# Mutations in a minibinder against a Paenibacillus epimerase

The target is a nucleoside-diphosphate sugar epimerase from Paenibacillus, possibly a single domain of it.

Target sequence: MQNRSNYESLVESEDTLVNRIETCSETIDAVLQMLFKKDGPIHLPTVREIAAAMHEVQVKLERELLLVRIEKRLTARYMDSKPIVD

Starting binder sequence: MSERSREFRRFVREDFEAKAQIALNLFEEDADVEISPEDLEVIREIAIASLDALLRLIRDLRGLLEEDDYQFAVAVYEEYRAQIEEAVRRRS

This is the structural model for those sequences.
């Protein structure tokens, strides 16, 4: 059934996007930990540039994830609106 | 409130919380670490930029949202921004 196959593709896309977003979060966490625990000079403007790049990547992925979740929900709602055959 | 609004608000709260917790957890873990005012300001900027980026996404989608849902998202943003500002204040 086309809607079931589409739903499964959306679930796979959702899972991939979640993992990519979590990777961005872990990277930002590592950047912040580096600032907390640094044991020498760090070039702060470079740190700002790296964090800004990670935020931009994460925002793009979060936009995609939100759209996937909306479509996944609409697809599930369409499938649930059909009569149940017992 | 509709099921769509409920799911959107859950998404919003979970995502803002997750972003804020990156910095808030580090402040808690390293409460005894001395941090220069300059480094502390960079940490604050990075943490708030994460919240700003998510709010920007929500603003871009405003035309697709009920106004009450948009205002809820703004309120959640302000809540977590205030938590970061308070955590920074306690470290200064």
């Amino acid at each position: 059934m086309q809607n079931r196959s589409n739903y499964e593709s959306l679930v796979e896309s959702e899972d991939t996007l979640v993992n990519r977003i979590e990777t961005c979060s872990e990277t930002i966490d590592a950047v912040l930990q580096m600032l907390f625990k640094k044991d020498g000079p760090i070039h702060l403007p470079t740190v700002r540039e790296i964090a800004a790049a990670m935020h931009e990547v994460q925002v793009k992925l979060e936009r995609e994830l939100l759209l996937v979740r909306i479509e996944k929900r609409l697809t599930a709602r369409y499938m649930d609106s059909k009569p149940i055959v017992d | 409130m509709s099921e769509r609004s409920r799911e959107f608000r859950r998404f919003v709260r979970e995502d803002f919380e997750a972003k804020a917790q990156i910095a808030l957890n580090l402040f808690e873990e390293d409460a005894d670490v001395e941090i220069s005012p300059e480094d502390l300001e960079v940490i604050r900027e990075i943490a708030i930029a994460s919240l700003d980026a998510l709010l920007r996404l929500i603003r871009d989608l405003r035309g697709l949202l009920e106004e009450d849902d948009y205002q809820f998202a703004v309120a959640v943003y302000e809540e977590y921004r205030a938590q970061i500002e308070e955590a920074v204040r306690r470290r200064s």

All structures and binding effects described here are computed, and none has been measured.

## Round 1: lysine 19 to leucine

Mutating lysine 19 to leucine, in the binder's first helix, gives a predicted loss. Lys19 forms a hydrogen bond with target Gln58 and a salt bridge with target Glu62. A leucine side chain can make neither, which may explain why the variant has no reliably modelled position on the target. The starting sequence remains the working design.

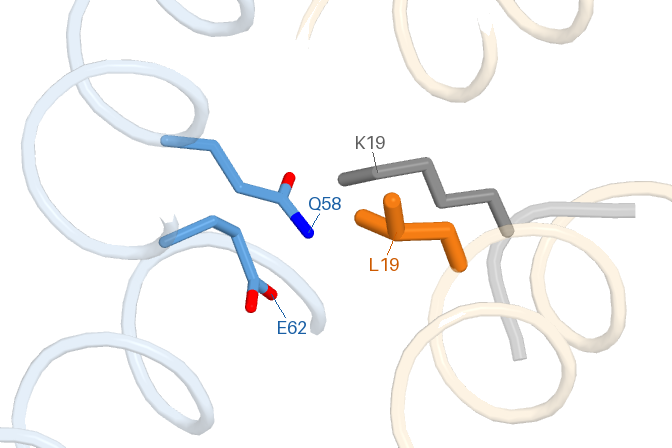
Lysine 19 to leucine, with the old side chain in gray, the new one in orange, and target Gln58 and Glu62 in blue. The close-ups each come from a single predicted structure, whose polar contacts are dashed; a bond that most other predictions lack is treated as absent in the text.

## Round 2: isoleucine 43 to tryptophan, alanine 49 to leucine

With isoleucine 43 changed to tryptophan and alanine 49 to leucine, both in the second helix, the variant is predicted to bind worse. Ile43 nestles against target Leu32, Leu35 and Phe36, while Ala49 only grazes target His55. The larger residues may not fit, but the resulting complex is uncertain and neither mutation can be blamed alone. Both are dropped.

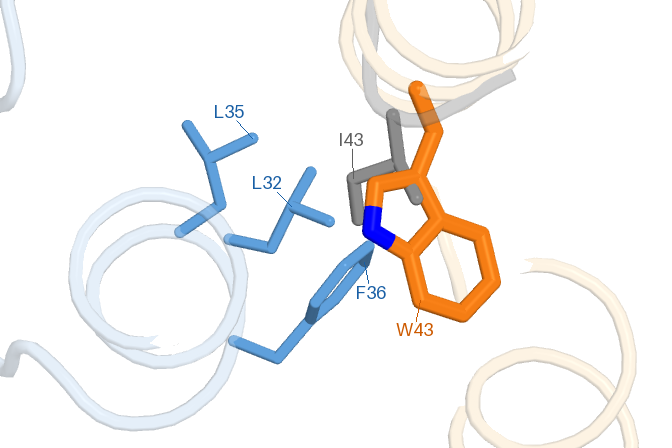
Isoleucine 43 to tryptophan, beside target Leu32, Leu35 and Phe36.

## Round 3: isoleucine 46 to phenylalanine, leucine 57 to tryptophan

The second-helix mutations isoleucine 46 to phenylalanine and leucine 57 to tryptophan together bring a predicted loss. Ile46 touches target Leu32 and Ala51 and has a backbone hydrogen bond to target His55. Binder Leu57 lies against target Glu62 and Arg63. The variant cannot be placed with confidence, so crowding at either site is only a possible cause. The working design stands.

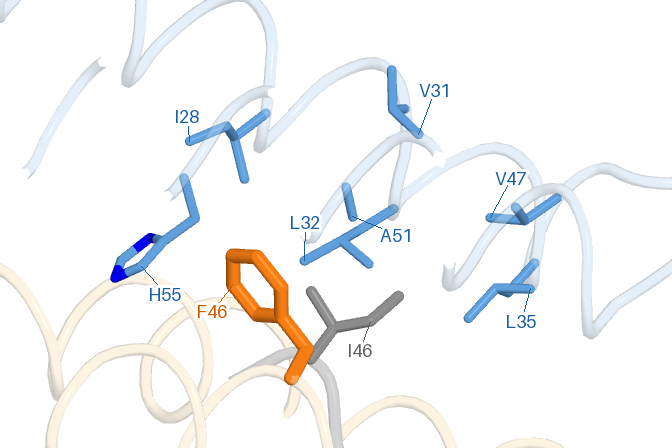
Isoleucine 46 to phenylalanine, among target residues including Leu32, Ala51 and His55.

## Round 4: leucine 24 to phenylalanine, leucine 26 to phenylalanine

Changing leucine 24 and leucine 26 to phenylalanine in the first helix yields a design predicted to bind worse. Leu24 has no consistent target contact, whereas Leu26 meets target Leu32, Gln33 and Phe36. Rings could disturb either that packing or the binder's own fold, and no dependable complex emerges to settle which. Neither mutation is kept.

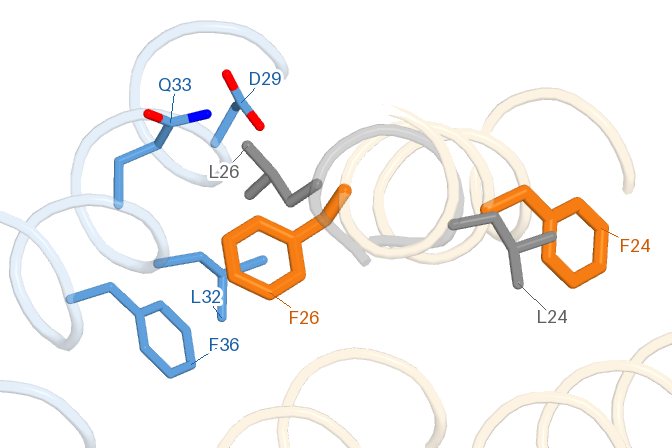
Leucine 24 and leucine 26 to phenylalanine, with target Asp29, Leu32, Gln33 and Phe36.

## Round 5: phenylalanine 27 to tryptophan

A predicted loss follows from mutating phenylalanine 27 to tryptophan in the first helix. Phe27 rests against target Phe36, but the variant's contacts cannot be assigned reliably. Since both side chains are aromatic, ring size or shape probably matters here. Phe27 stays.

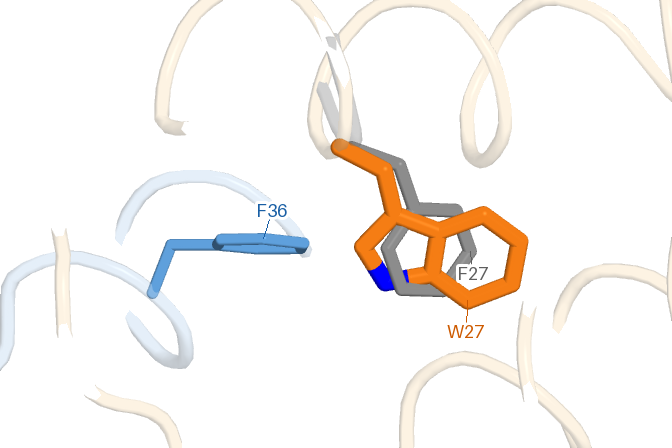
Phenylalanine 27 to tryptophan beside target Phe36, with the variant overlaid on the earlier design's pose.

## Round 6: aspartate 30 to asparagine

Mutating aspartate 30 to asparagine in the first helix gives a large predicted gain. Both residues lie against target Phe36. Asparagine keeps roughly the same shape without the negative charge, so it is plausibly easier to bury beside a hydrophobic ring.

Elsewhere, binder Val33 and Arg91 now reach target Phe36, and binder Glu29 hydrogen-bonds to target Gln33. Binder Glu3 loses its salt bridge to target Arg73, and binder Ile22 parts from target Ile28. Asn30 enters the working design.

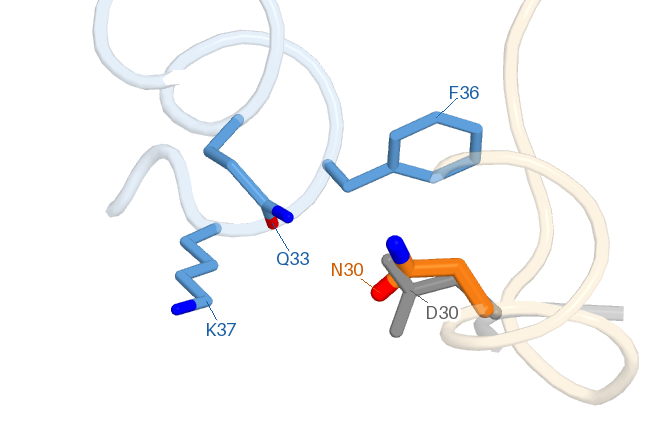
Aspartate 30 to asparagine, near target Gln33, Phe36 and Lys37.

## Round 7: aspartate 39 to arginine

With aspartate 39 changed to arginine in the second helix, the design is predicted to bind far better. Asp39 touches target Leu35 and forms a salt bridge with target Lys38. Arg39 gives up that bridge, hydrogen-bonds to the backbone of target Leu35, Lys38 and Gly40, and lies against target Leu35 and Ile42.

A target helix ends in a loop here. Such ends expose backbone carbonyl oxygens, which probably suit arginine's long reach and hydrogen-bond donors. Binder Glu3 also gains a salt bridge to target Arg77, and binder Asn30 a hydrogen bond to target Gln33. Arg39 is carried forward.

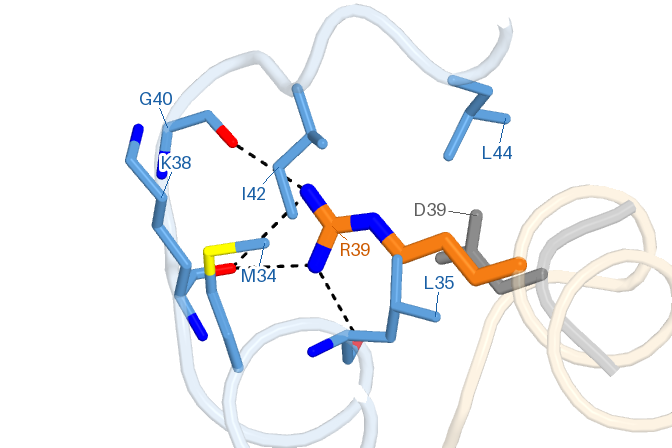
Aspartate 39 to arginine, with target residues including Leu35, Lys38, Gly40 and Ile42.

## Round 8: alanine 49 to glycine, leucine 57 to alanine

Together, alanine 49 to glycine and leucine 57 to alanine in the second helix produce a predicted gain. Position 49 skims target His55 before and after. Ala57 retains leucine's contacts with target Glu62 and Arg63 but no longer reaches target Val59.

In the binder's first helix, Arg4 meets target Arg73, Phe8 meets target Leu66, and Phe11 shifts from target Leu66 to Arg69. Binder Glu3 and Lys19 lose their links to target Arg77 and Gln58, respectively. Less bulk may let the helices settle differently, though this round cannot separate the mutations. Both join the working design.

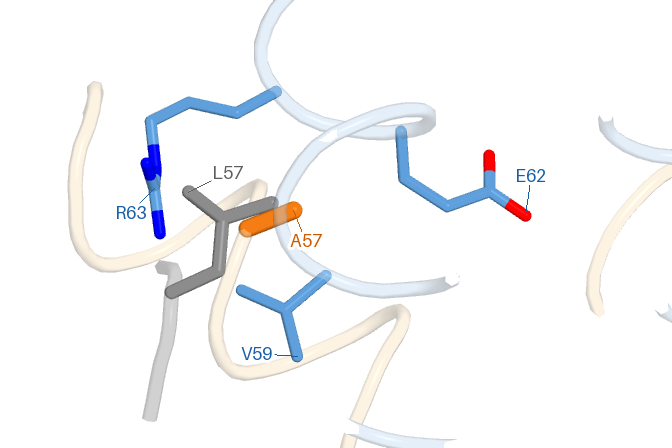
Leucine 57 to alanine, facing target Val59, Glu62 and Arg63.

## Round 9: phenylalanine 11 to glutamate

Predicted binding is essentially unchanged by mutating phenylalanine 11 to glutamate in the first helix. Glu11 preserves the contact with target Arg69 and adds salt bridges to target Arg69 and Arg73, but it also approaches target Glu14. That repulsion and the cost of shedding water may cancel the benefit. Phe11 is retained.

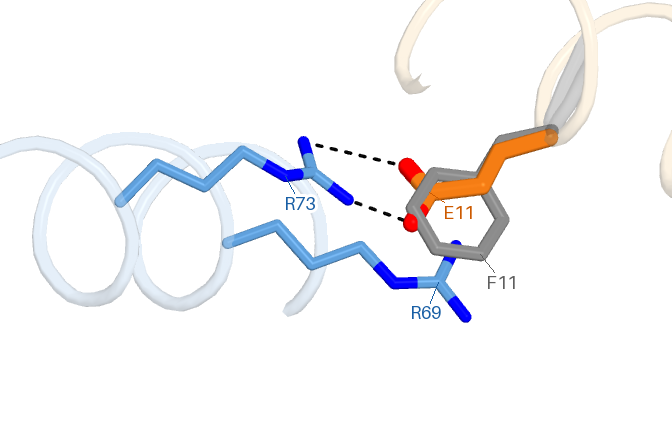
Phenylalanine 11 to glutamate, beside target Arg69 and Arg73.

## Round 10: leucine 61 to histidine

Changing leucine 61 to histidine in the second helix brings neither a predicted gain nor a loss. Both residues contact target Arg63, Leu66 and Leu67, and histidine adds a hydrogen bond to the Arg63 backbone. Binder Val33 also meets target Phe36. The new bond may merely replace one with water, and Leu61 stays.

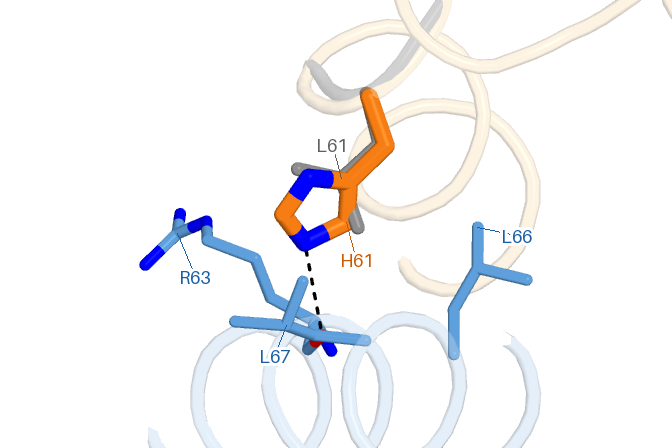
Leucine 61 to histidine, with target Arg63, Leu66 and Leu67.

## Round 11: leucine 61 to tryptophan

At the same site, leucine 61 to tryptophan leaves predicted binding about level. Trp61 keeps leucine's partners and hydrogen-bonds to the backbone of target Arg63, while binder Ile58 reaches target Leu66. The site appears to have room for a large ring without rewarding it. The working design keeps leucine.

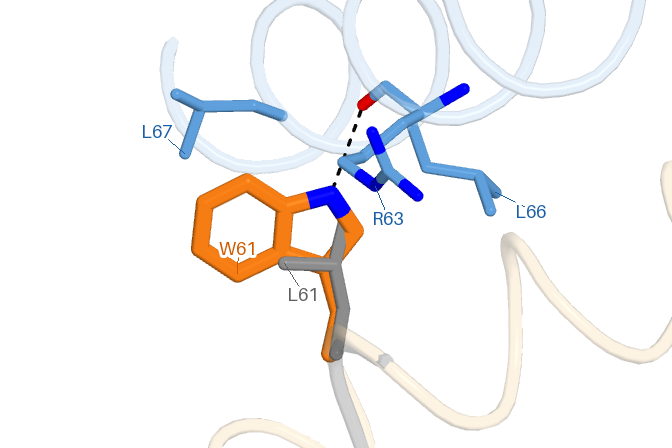
Leucine 61 to tryptophan, with target Arg63, Leu66 and Leu67.

## Round 12: glycine 49 to alanine

Reverting glycine 49 to alanine in the second helix makes no appreciable predicted difference. Alanine touches target His55 more fully than glycine does, and binder Ile46 also settles against that histidine. Because the reversal costs nothing evident, the predicted gain in round 8 most likely comes from leucine 57 to alanine. Gly49 remains.

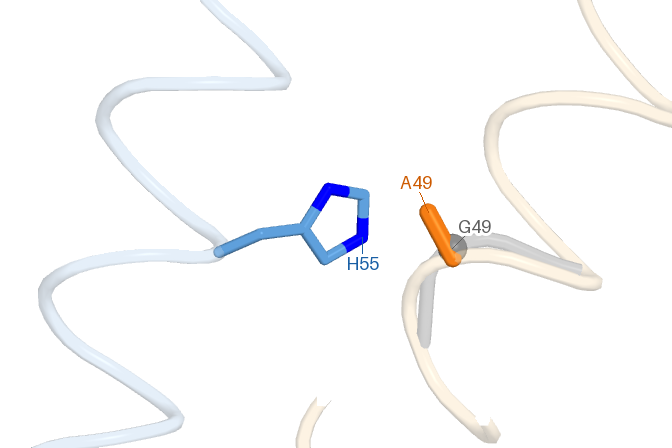
Glycine 49 to alanine, next to target His55.

## Round 13: alanine 57 to histidine

A large predicted loss accompanies alanine 57 to histidine in the second helix. His57 still contacts target Glu62 and Arg63, but binder Arg4, Leu54 and Arg56 lose their packing with target Arg73, Glu62 and Val59, respectively. A hydrogen bond from binder Glu29 to target Gln33 does not compensate.

A bulky residue here may hold the helices apart, a reading consistent with the results for leucine and tryptophan. Ala57 is kept.

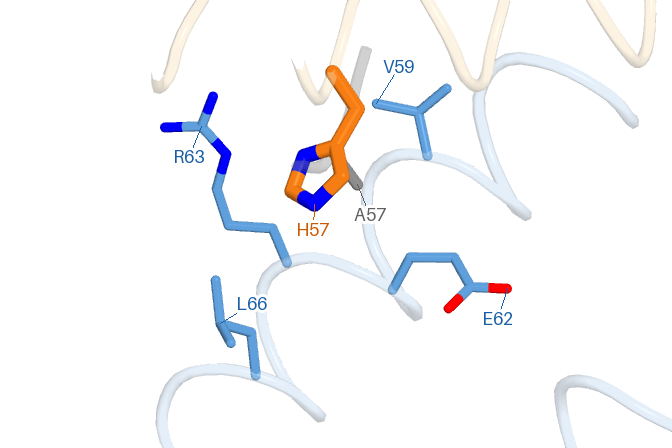
Alanine 57 to histidine, facing target Val59, Glu62, Arg63 and Leu66.

## Round 14: leucine 26 to asparagine

With leucine 26 mutated to asparagine in the first helix, the design is predicted to bind about as well. Asn26 keeps the contact with target Phe36, loses those with target Leu32 and Gln33, and hydrogen-bonds to target Asp29. The polar bond seems to offset the lost packing. Leu26 stays in the working design.

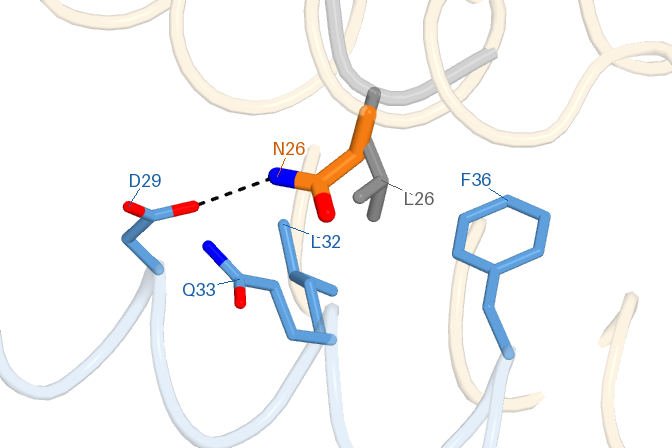
Leucine 26 to asparagine, near target Asp29, Leu32, Gln33 and Phe36.

## Round 15: glutamate 34 to proline

Glutamate 34 to proline, in the loop between the first and second helices, is predicted to be neutral. Neither residue engages the target consistently, although binder Ser50 loses a hydrogen bond to target His55. The loop apparently tolerates proline's restricted backbone, but the mutation is not adopted.

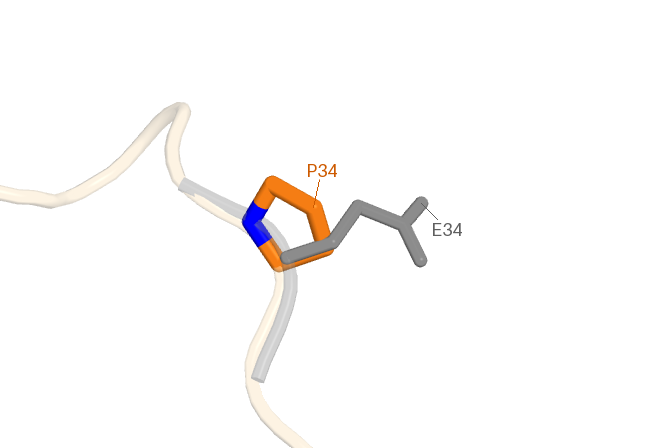
Glutamate 34 to proline, with no target residue near enough to show.

## Round 16: arginine 56 to lysine

Mutating arginine 56 to lysine in the second helix leaves predicted binding much the same. Lys56 still touches target Val59 but lacks arginine's salt bridge to target Glu56. Binder Ala53 gains contact with target Val59, while binder Ser50 loses a hydrogen bond to target His55. The bridge looks dispensable, though Arg56 is retained.

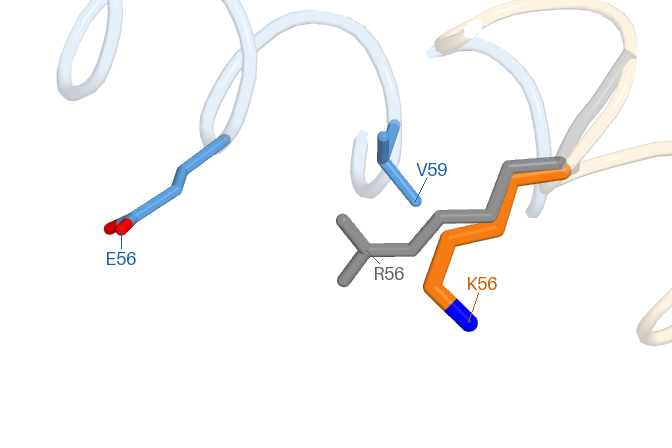
Arginine 56 to lysine, beside target Glu56 and Val59.

## Round 17: arginine 56 to aspartate

The charge reversal arginine 56 to aspartate produces no clear predicted change. Asp56 keeps the contact with target Val59 and loses the bridge to target Glu56, while binder Val33 meets target Phe36. Charge seems to matter little here, perhaps because water screens it. The working design is unchanged.

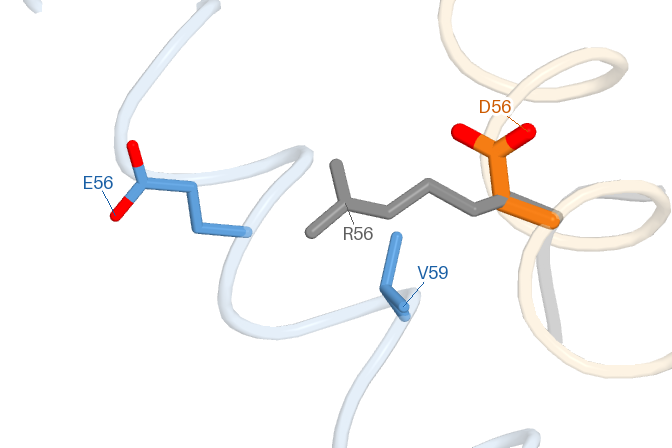
Arginine 56 to aspartate, beside target Glu56 and Val59.

## The final design and what the target favors

The best design overall is that of round 8, which is predicted to bind far better than the start. It carries aspartate 30 to asparagine, aspartate 39 to arginine, alanine 49 to glycine and leucine 57 to alanine.

Final binder sequence: MSERSREFRRFVREDFEAKAQIALNLFEENADVEISPERLEVIREIAIGSLDALLRAIRDLRGLLEEDDYQFAVAVYEEYRAQIEEAVRRRS

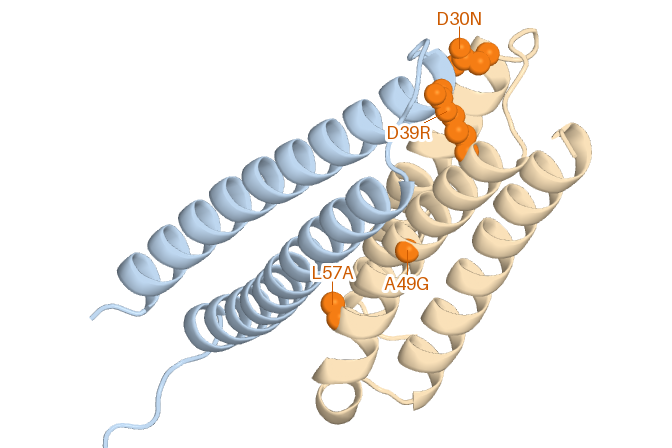
The final complex, with the target in pale blue, the binder in pale orange, and side chains that differ from the start as orange spheres.

The predictions favor hydrophobic cover for target Leu32, Leu35 and Phe36, supplied by binder Leu26, Phe27, Ile35, Val42, Ile43 and Ile46. Beside this patch, they prefer neutral asparagine to aspartate at binder position 30, and arginine at position 39, where it reaches the target backbone. Opposite target Glu62 and Arg63, they favor a residue as small as alanine at binder position 57. Binder position 19, also near target Glu62, fares better as lysine than as leucine.

Binder positions 11, 34, 56 and 61 accept the substitutions tried, as 26 accepts asparagine and 49 either glycine or alanine. Extra hydrogen bonds or salt bridges at these sites bring no predicted gain. The main thing to avoid is added bulk where the fit appears close, especially histidine at binder position 57 and tryptophan at 27. Aromatic residues at 24, 26, 43 and 46, leucine at 49 and tryptophan at 57 are also suspect, although their predicted losses come only from paired mutations.